# Design review: an antibody Fv against human RUSC1

The binder covers a surface of RUSC1, an accessory subunit of the AP-4 complex, where several helices meet short strands and loops. The patch mixes basic side chains with prolines, aromatic rings and serines. All structures and binding effects here are model predictions, not experimental findings.

Target sequence: DVGHLVLTTLCPALHALVADGLKPFRKDLITGQRRSSPWSVVEASVKPGSSTRSLGTLYSQVSRLAPLSSSRSRFHAFILGLLNTKQLELWFSSLQEDAGLLSLLYLPTGFFSLARGGCPSLSTELLLLLQPLSVLTFHLDLLFE

Starting design: VH: QVQLVQSGAEVKKPGSSVKVSCKASGYTFTDYWIEWVRQAPGQGLEWMGVINPRGGSTDYNQRFKGRVTITADESTSTAYMELSSLRSEDTAVYYCARDEYDSGWYFDLWGQGTLVTVSS VL: DIVMTQTPLSLSVTPGQPASISCRSSQSLLYYEGYTYLHWYLQKPGQSPQLLIYEVSNRFSGVPDRFSGSGSGTDFTLKISRVEAEDVGVYYCMQGTYYPLTFGQGTKLEIK

Co-folded model of the target and the binder:
Amino acid sequence: DVGHLVLTTLCPALHALVADGLKPFRKDLITGQRRSSPWSVVEASVKPGSSTRSLGTLYSQVSRLAPLSSSRSRFHAFILGLLNTKQLELWFSSLQEDAGLLSLLYLPTGFFSLARGGCPSLSTELLLLLQPLSVLTFHLDLLFE
Amino acid sequence: QVQLVQSGAEVKKPGSSVKVSCKASGYTFTDYWIEWVRQAPGQGLEWMGVINPRGGSTDYNQRFKGRVTITADESTSTAYMELSSLRSEDTAVYYCARDEYDSGWYFDLWGQGTLVTVSS
Amino acid sequence: DIVMTQTPLSLSVTPGQPASISCRSSQSLLYYEGYTYLHWYLQKPGQSPQLLIYEVSNRFSGVPDRFSGSGSGTDFTLKISRVEAEDVGVYYCMQGTYYPLTFGQGTKLEIK
């Protein structure tokens, strides 16, 4: 059904998009270079503040799901949560507006670096293609199949 | 089946280079990172470097001082590690490993290892 | 670089008896949300290393429950409640949070 299609096609595609040009590390002033992942991008993207409280809440909920043993599954759960709460556009926008974070996490040739700088239409086109999904609701138990 | 299969053992002279391949099968190559670890005879494990196959971003252990180059070929699902200016101290078994980088940051799958012997 | 120090470096155990291996890091491995990316691998004779324990205390798929991990901060322990002949090999701890990734020196487990 639609839930399985989203889980088997859209979520992997978005995971791949977030991984595009992702550096294997993040700087840590004390111990050097921290490892990164698409899930660590989610972690870095949810900031304290009024506009991100609902994103932080979703992040916390997904982080506590005991059966999700991999960050890929947590990433998929986060994407489904964003779709269920109509926050996918908010998340993409908040990530893209943070130039410092993008430069820390990505090569200049990565999707989000290009979408912010030289090819801003990339983000707009993606969000327009995803817009029809905002009327759907997805169950998290799909992640355990 | 999910596996990493490495190229065969090599005997090299000092000063030359070696390139070890690591072919992934049974999973989506670009969804995981590939780490390289070596083990000198009778010794422990030493991390060499990592590649994100999606885009080719790498990081290297500075101990090797630019002698290591890690690449990946998405079309063949194969990672490569090249070590140049070989010394007798580089005699070791070289492993590739799949990096569960998404949260646990552990190596859940290892290649069988490739013995590289450097002798005159 | 984060130095991982294992003790003992060699351990000889009678089958059925417990074994304990210590791993100490030169810096705290505690990460945000309480995660600690400290892992244990076993390299059986003639084989590649294999994952035993991830994130301090979680057994990887297929690992018998006689293996357990514990610890926090800088001090970590792998325990085998009853050593069996198949447990021989070299045990390595690894920190997976910061590059360069670093392993302990290894602890060789032998049967008496």
């Amino acid at each position: 059904d639609v839930g399985h299609l989203v889980l088997t096609t859209l979520c992997p595609a978005l995971h791949a998009l977030v991984a595009d040009g992702l550096k294997p590390f993040r700087k840590d002033l004390i111990t050097g270079q921290r490892r990164s992942s698409p899930w660590s991008v989610v972690e870095a993207s949810v900031k304290p503040g009024s506009s991100t409280r609902s994103l932080g809440t979703l992040y916390s909920q997904v982080s506590r799901l005991a059966p999700l043993s991999s960050s890929r599954s947590r990433f998929h759960a986060f994407i489904l949560g964003l779709l269920n709460t109509k926050q996918l556009e908010l998340w993409f926008s908040s990530l893209q507006e943070d130039a410092g974070l993008l430069s820390l996490l990505y090569l200049p040739t990565g999707f989000f670096s290009l979408a912010r700088g030289g090819c801003p239409s990339l983000s707009t086109e993606l969000l327009l293609l995803l817009q029809p999904l905002s009327v759907l609701t997805f169950h998290l138990d799909l992640l355990f199949e | 089946q999910v596996q990493l299969v490495q190229s065969g053992a090599e005997v090299k002279k000092p000063g030359s280079s070696v390139k070890v391949s690591c072919k992934a099968s049974g999973y989506t190559f670009t969804d995981y990172w590939i780490e390289w670890v070596r083990q000198a005879p009778g010794q422990g494990l030493e991390w060499m470097g990592v590649i994100n196959p999606r885009g080719g971003s790498t990081d290297y252990n500075q101990r090797f001082k630019g002698r290591v180059t890690i690449t990946a070929d998405e079309s063949t699902s194969t990672a490569y590690m090249e070590l140049s200016s070989l010394r007798s101290e580089d005699t070791a078994v070289y492993y590739c490993a799949r990096d569960e980088y998404d949260s646990g940051w552990y190596f859940d799958l290892w290649g069988q290892g490739t013995l590289v012997t450097v002798s005159s | 670089d984060i130095v991982m120090t294992q003790t003992p470096l060699s351990l000889s155990v009678t089958p059925g008896q417990p074994a304990s291996i210590s791993c100490r890091s030169s810096q705290s491995l505690l990460y945000y949300e309480g995660y600690t990316y400290l892992h244990w691998y076993l390299q059986k004779p003639g084989q590649s290393p294999q994952l035993l324990i991830y994130e301090v205390s979680n057994r990887f798929s297929g690992v018998p429950d006689r293996f357990s991990g514990s610890g926090s901060g800088t001090d970590f322990t792998l325990k085998i409640s009853r050593v069996e002949a198949e447990d021989v090999g070299v045990y390595y701890c690894m920190q997976g949070t910061y590059y360069p990734l670093t392993f302990g020196q290894g602890t060789k487990l032998e049967i008496k």

Numbering runs sequentially along each chain, without an antibody scheme. Each variant is built on and compared with the reference, the best design so far.

## 1. Heavy-chain 62

The swap is heavy-chain Q to E at position 62, in the framework. The starting design cannot be placed reliably on the target, so the glutamine's contacts are unknown.

With this swap, predicted binding improves greatly, and the variant becomes the reference. The glutamate makes no lasting contact with the target, so its contacts do not explain the gain.

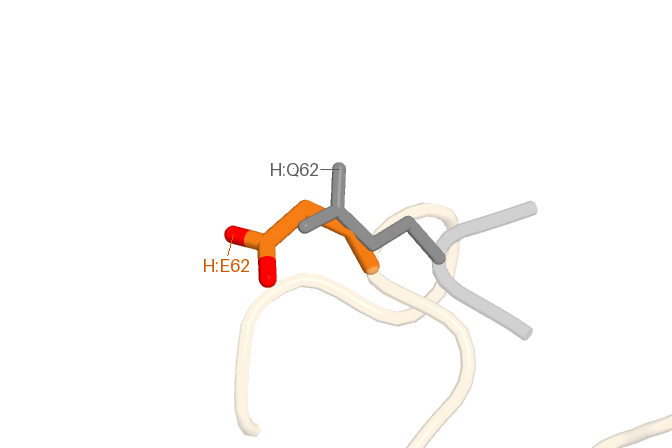
Heavy-chain Q to E at position 62, old side chain gray and new orange, with no target residue (blue in other close-ups) near enough to draw. These views use one predicted model apiece and draw its polar contacts as dashes; the text counts only contacts that most of the models share.

## 2. Heavy-chain 50, 62 and 104

The heavy-chain swaps are V to I at position 50 (CDR-H2), E to Q at position 62 and G to S at position 104 (CDR-H3). Only the valine touches the target, at P24.

The binder is predicted to be on par with the reference, which stays. The longer isoleucine reaches target F25 as well as P24, to no evident benefit, while the glutamine and serine find no partner.

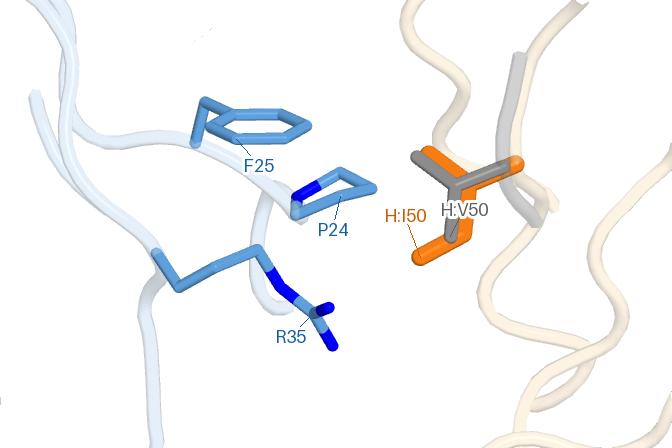
Heavy-chain V to I at position 50, with target P24, F25 and R35.

## 3. Heavy-chain 99, light-chain 96 and 98

Heavy-chain D to Q at position 99 (CDR-H3) joins light-chain G to E at position 96 and Y to L at position 98 (both CDR-L3). The aspartate forms a salt bridge with target R35, the glycine grazes that arginine, and the tyrosine lies against target R34.

In the model, this variant looks like a step backward and is dropped. The glutamine hydrogen-bonds and packs with target R35, the glutamate takes up a salt bridge to it, and the leucine only brushes target Q33. Relocating the charge or losing the aromatic packing could be responsible, but the swaps are not separated.

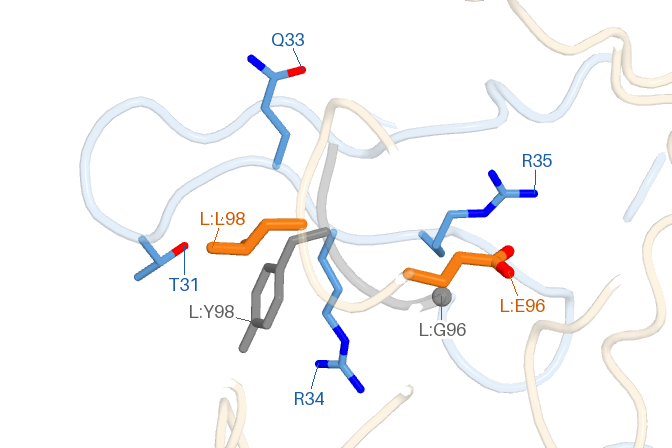
Light-chain Y to L at position 98 and G to E at position 96, with target T31, Q33, R34 and R35.

## 4. Heavy-chain 50, 62 and 103

The heavy-chain swaps are V to I at position 50, E to Q at position 62 and S to T at position 103 (CDR-H3). The valine rests on target P24, the glutamate has no partner, and the serine skims target S70 and S71.

The predicted effect on binding is neutral, and nothing is kept. The isoleucine adds target F25, and the threonine presses on target S71 and R74, hydrogen-bonding to the latter. A lost salt bridge between heavy-chain D59 and target K27 may offset these gains.

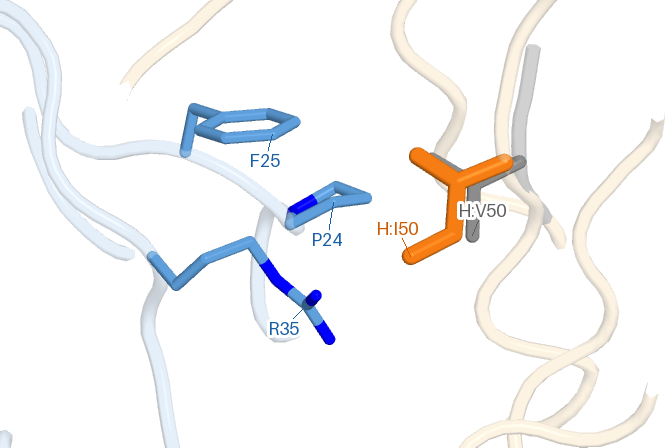
Heavy-chain V to I at position 50, beside target P24, F25 and R35.

## 5. Heavy-chain 50 and 62

Heavy-chain V to I at position 50 and E to Q at position 62 now come alone. The old pair touches only target P24, through the valine.

Carrying both, the binder is unchanged in predicted binding, so the reference stands. The isoleucine still meets target P24, suggesting that either branched hydrophobic residue fits. Restoring the glutamine has no apparent cost here, which leaves the first variant's gain unexplained.

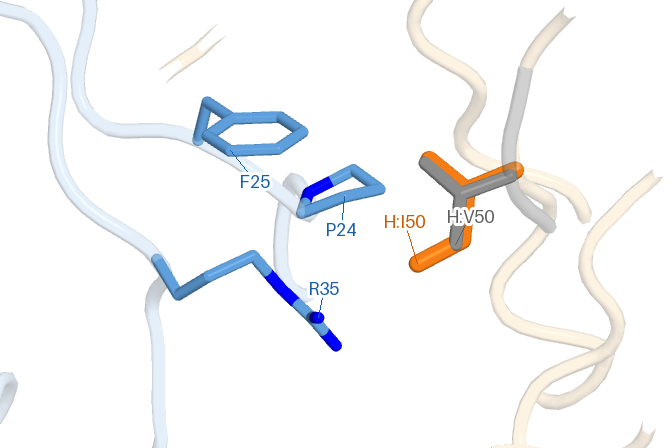
Target P24, F25 and R35 around heavy-chain V to I at position 50.

## 6. Heavy-chain 50 and 62, light-chain 99

Heavy-chain V to I at position 50 and E to Q at position 62 accompany light-chain Y to F at position 99 (CDR-L3). The valine meets target P24, while the tyrosine contacts target F25 and Q33 and shares a backbone hydrogen bond with the latter.

These swaps are predicted to make the binder bind no differently, and none is retained. The phenylalanine preserves the tyrosine's contacts and adds target K27, so the hydroxyl appears dispensable.

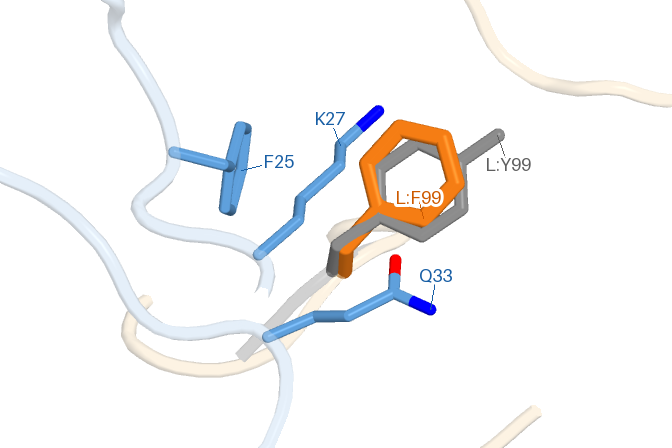
Light-chain Y to F at position 99, with target F25, K27 and Q33.

## 7. Heavy-chain 50 and 62, light-chain 97

Heavy-chain V to I at position 50 and E to Q at position 62 accompany light-chain T to I at position 97 (CDR-L3). The valine meets target P24, and the threonine hydrogen-bonds to target R35, backbone to backbone.

With these swaps, predicted binding improves slightly, and all three enter the reference. Light-chain I97 keeps the backbone bond and also packs against target R35, plausibly along its aliphatic stem. Since the heavy-chain pair alone is neutral, the light-chain swap probably supplies the small gain.

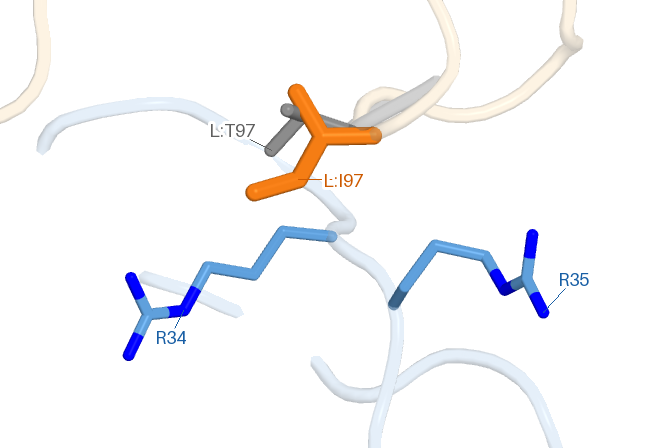
Light-chain T to I at position 97, with target R34 and R35.

## 8. Heavy-chain 100, light-chain 97

The swaps are heavy-chain E to L at position 100 (CDR-H3) and light-chain I to T at position 97. The glutamate forms a salt bridge with target R72, and the isoleucine leans on target R35.

This binder is expected to be looser than the reference and is set aside. The leucine scarcely reaches target R72, and the threonine retains only the backbone bond. Losing the charge pair is a plausible cause, although the lost packing may contribute.

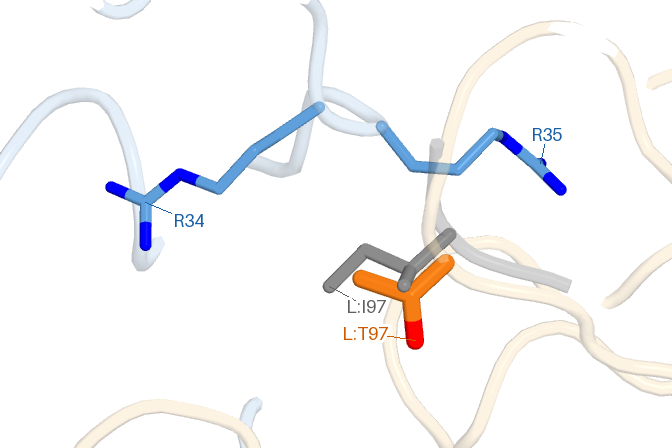
Light-chain I to T at position 97, with target R34 and R35.

## 9. Light-chain 30, 39 and 97

The light-chain swaps are L to E at position 30, H to Y at position 39 (both CDR-L1) and I to T at position 97. Only the isoleucine engages the target, at R35.

As modelled, the variant looks like a setback, and the reference stays. Neither new CDR-L1 residue gains a partner, and the threonine gives up the packing on target R35. That loss may matter, as may indirect effects on loop shape, but the contacts do not settle it.

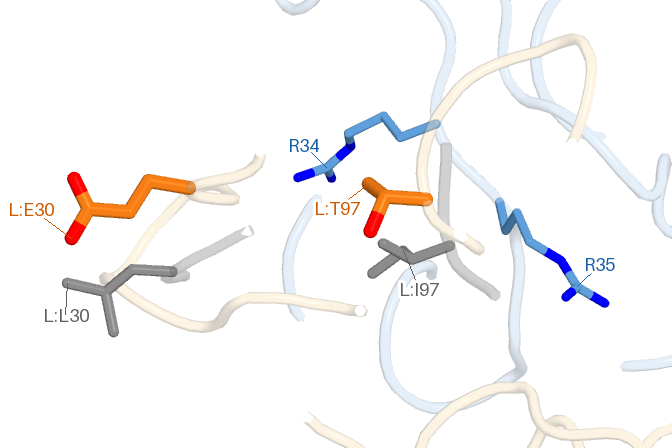
Light-chain I to T at position 97 and L to E at position 30, with target R34 and R35.

## 10. Heavy-chain 99, light-chain 97

The swaps are heavy-chain D to E at position 99 and light-chain I to V at position 97. Both old residues engage target R35, the aspartate by a salt bridge and the isoleucine by packing and a backbone bond.

The predicted effect on binding is favorable, and both swaps enter the reference. The glutamate keeps the salt bridge, while the valine keeps only the backbone bond. Elsewhere, heavy-chain D102 gains a hydrogen bond to the backbone of target W39. The longer acid may let CDR-H3 settle better, though neither swap is tested alone.

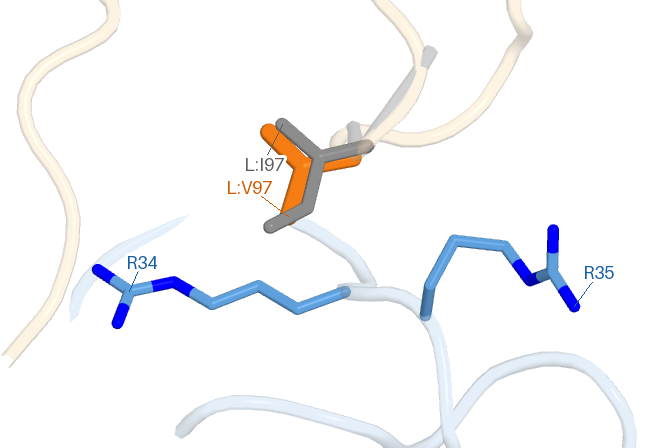
Light-chain I to V at position 97, with target R34 and R35.

## 11. Light-chain 33 and 97

The light-chain swaps are E to Q at position 33 (CDR-L1) and V to T at position 97. The glutamate grazes target Y59, and the valine makes the backbone bond to target R35.

Carrying these, the binder matches the reference in predicted binding and does not replace it. The glutamine only brushes target Y59 and S63, suggesting that charge matters little there. The threonine preserves the backbone bond.

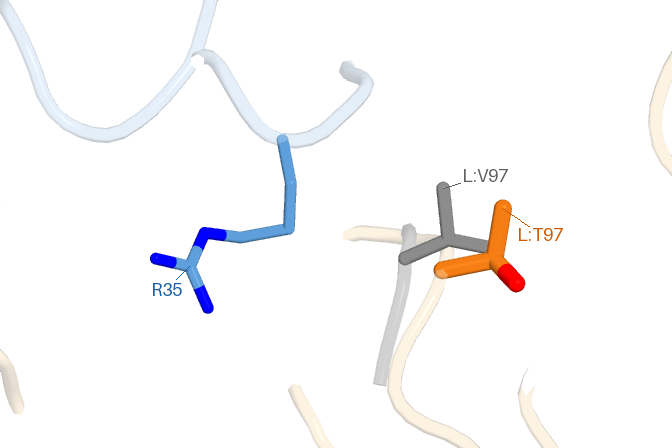
Light-chain V to T at position 97, with target R35.

## 12. Light-chain 97 and 101

Light-chain V to T at position 97 comes with L to I at position 101, also in CDR-L3. The valine bonds to the backbone of target R35, and the leucine sits against target F25.

The pair is computed to make no real difference to binding and is not kept. Both contacts survive, consistent with replacements of similar size. Heavy-chain E100 loses its salt bridge to target R72, perhaps balanced by new CDR-H3 hydrogen bonds to target S71.

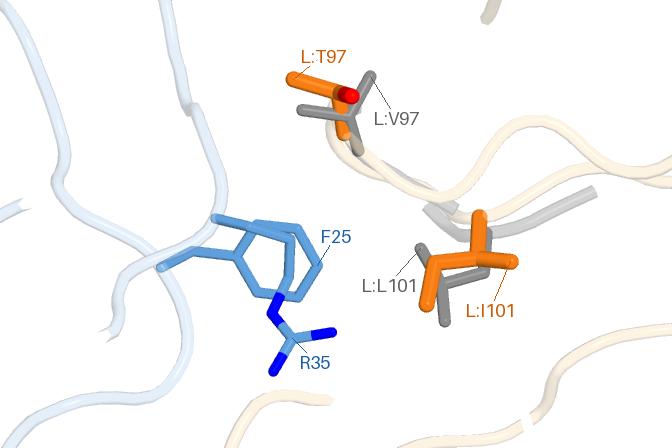
Light-chain V to T at position 97 and L to I at position 101, with target F25 and R35.

## 13. Heavy-chain 57

The swap is heavy-chain S to L at position 57 (CDR-H2), where the serine rests against target L107.

With this swap, predicted binding weakens sharply, and the reference stays. The binder can no longer be placed reliably, so no new contacts can be read. The site may lack room for leucine, even beside a hydrophobic partner.

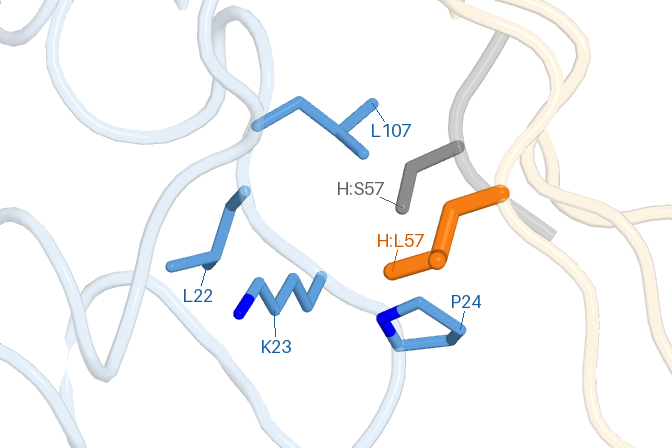
Heavy-chain S to L at position 57, with target L22, K23, P24 and L107.

## 14. Heavy-chain 30, light-chain 97

The swaps are heavy-chain T to K at position 30 (CDR-H1) and light-chain V to T at position 97. The old threonine has no regular target partner, and the valine makes the backbone bond to target R35.

The prediction looks like a wash, and neither swap is kept. The lysine finds no partner either, and the backbone bond persists. Threonine's repeated tolerance at light-chain 97 suggests that the gain in variant 10 owes more to heavy-chain E99.

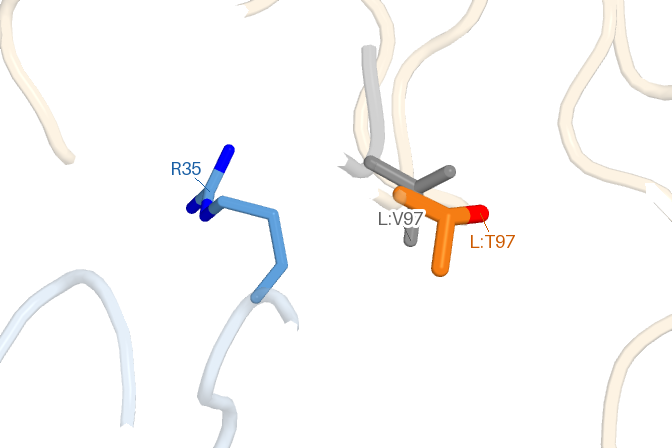
Target R35 beside light-chain V to T at position 97.

## What the predictions favor

Variant 10 is the best design overall, with predicted binding far better than the start. It carries heavy-chain I50 and E99 and light-chain V97, with heavy-chain 62 back at glutamine.

Final design: VH: QVQLVQSGAEVKKPGSSVKVSCKASGYTFTDYWIEWVRQAPGQGLEWMGIINPRGGSTDYNQRFKGRVTITADESTSTAYMELSSLRSEDTAVYYCAREEYDSGWYFDLWGQGTLVTVSS VL: DIVMTQTPLSLSVTPGQPASISCRSSQSLLYYEGYTYLHWYLQKPGQSPQLLIYEVSNRFSGVPDRFSGSGSGTDFTLKISRVEAEDVGVYYCMQGVYYPLTFGQGTKLEIK

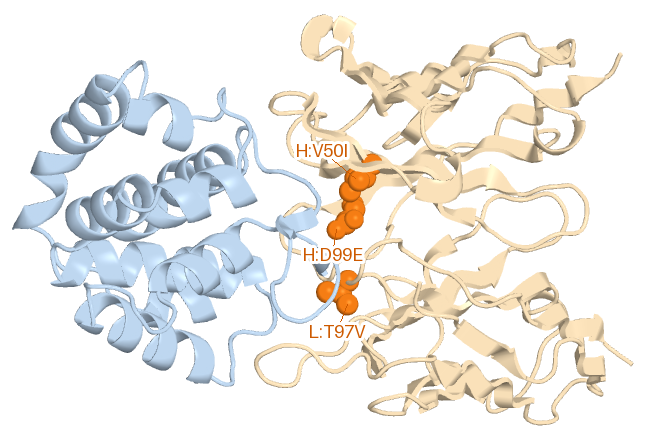
The final complex, with the target pale blue, the binder pale orange and side chains that differ from the start as orange spheres.

The predictions favor acids facing the target's arginines: heavy-chain E35 and E99 at target R35, and heavy-chain E100 at target R72. Heavy-chain D102 hydrogen-bonds to target H15, S37 and W39, while heavy-chain W33 and W105 cover target L22 to P24 and R35 to S37, respectively. Of these binder positions, only 99 and 100 are tested by swaps.

Around target P24 and F25, the model accepts similar hydrophobic side chains: V or I at heavy-chain 50, Y or F at light-chain 99, and L or I at light-chain 101. Light-chain 97 appears to work mainly through its backbone, which T, V and I all allow.

The predictions argue against bulk at heavy-chain 57. Less firmly, because those swaps come in combinations, they also argue against neutralizing heavy-chain 99 or 100 and against removing the light-chain Y98 ring from target R34.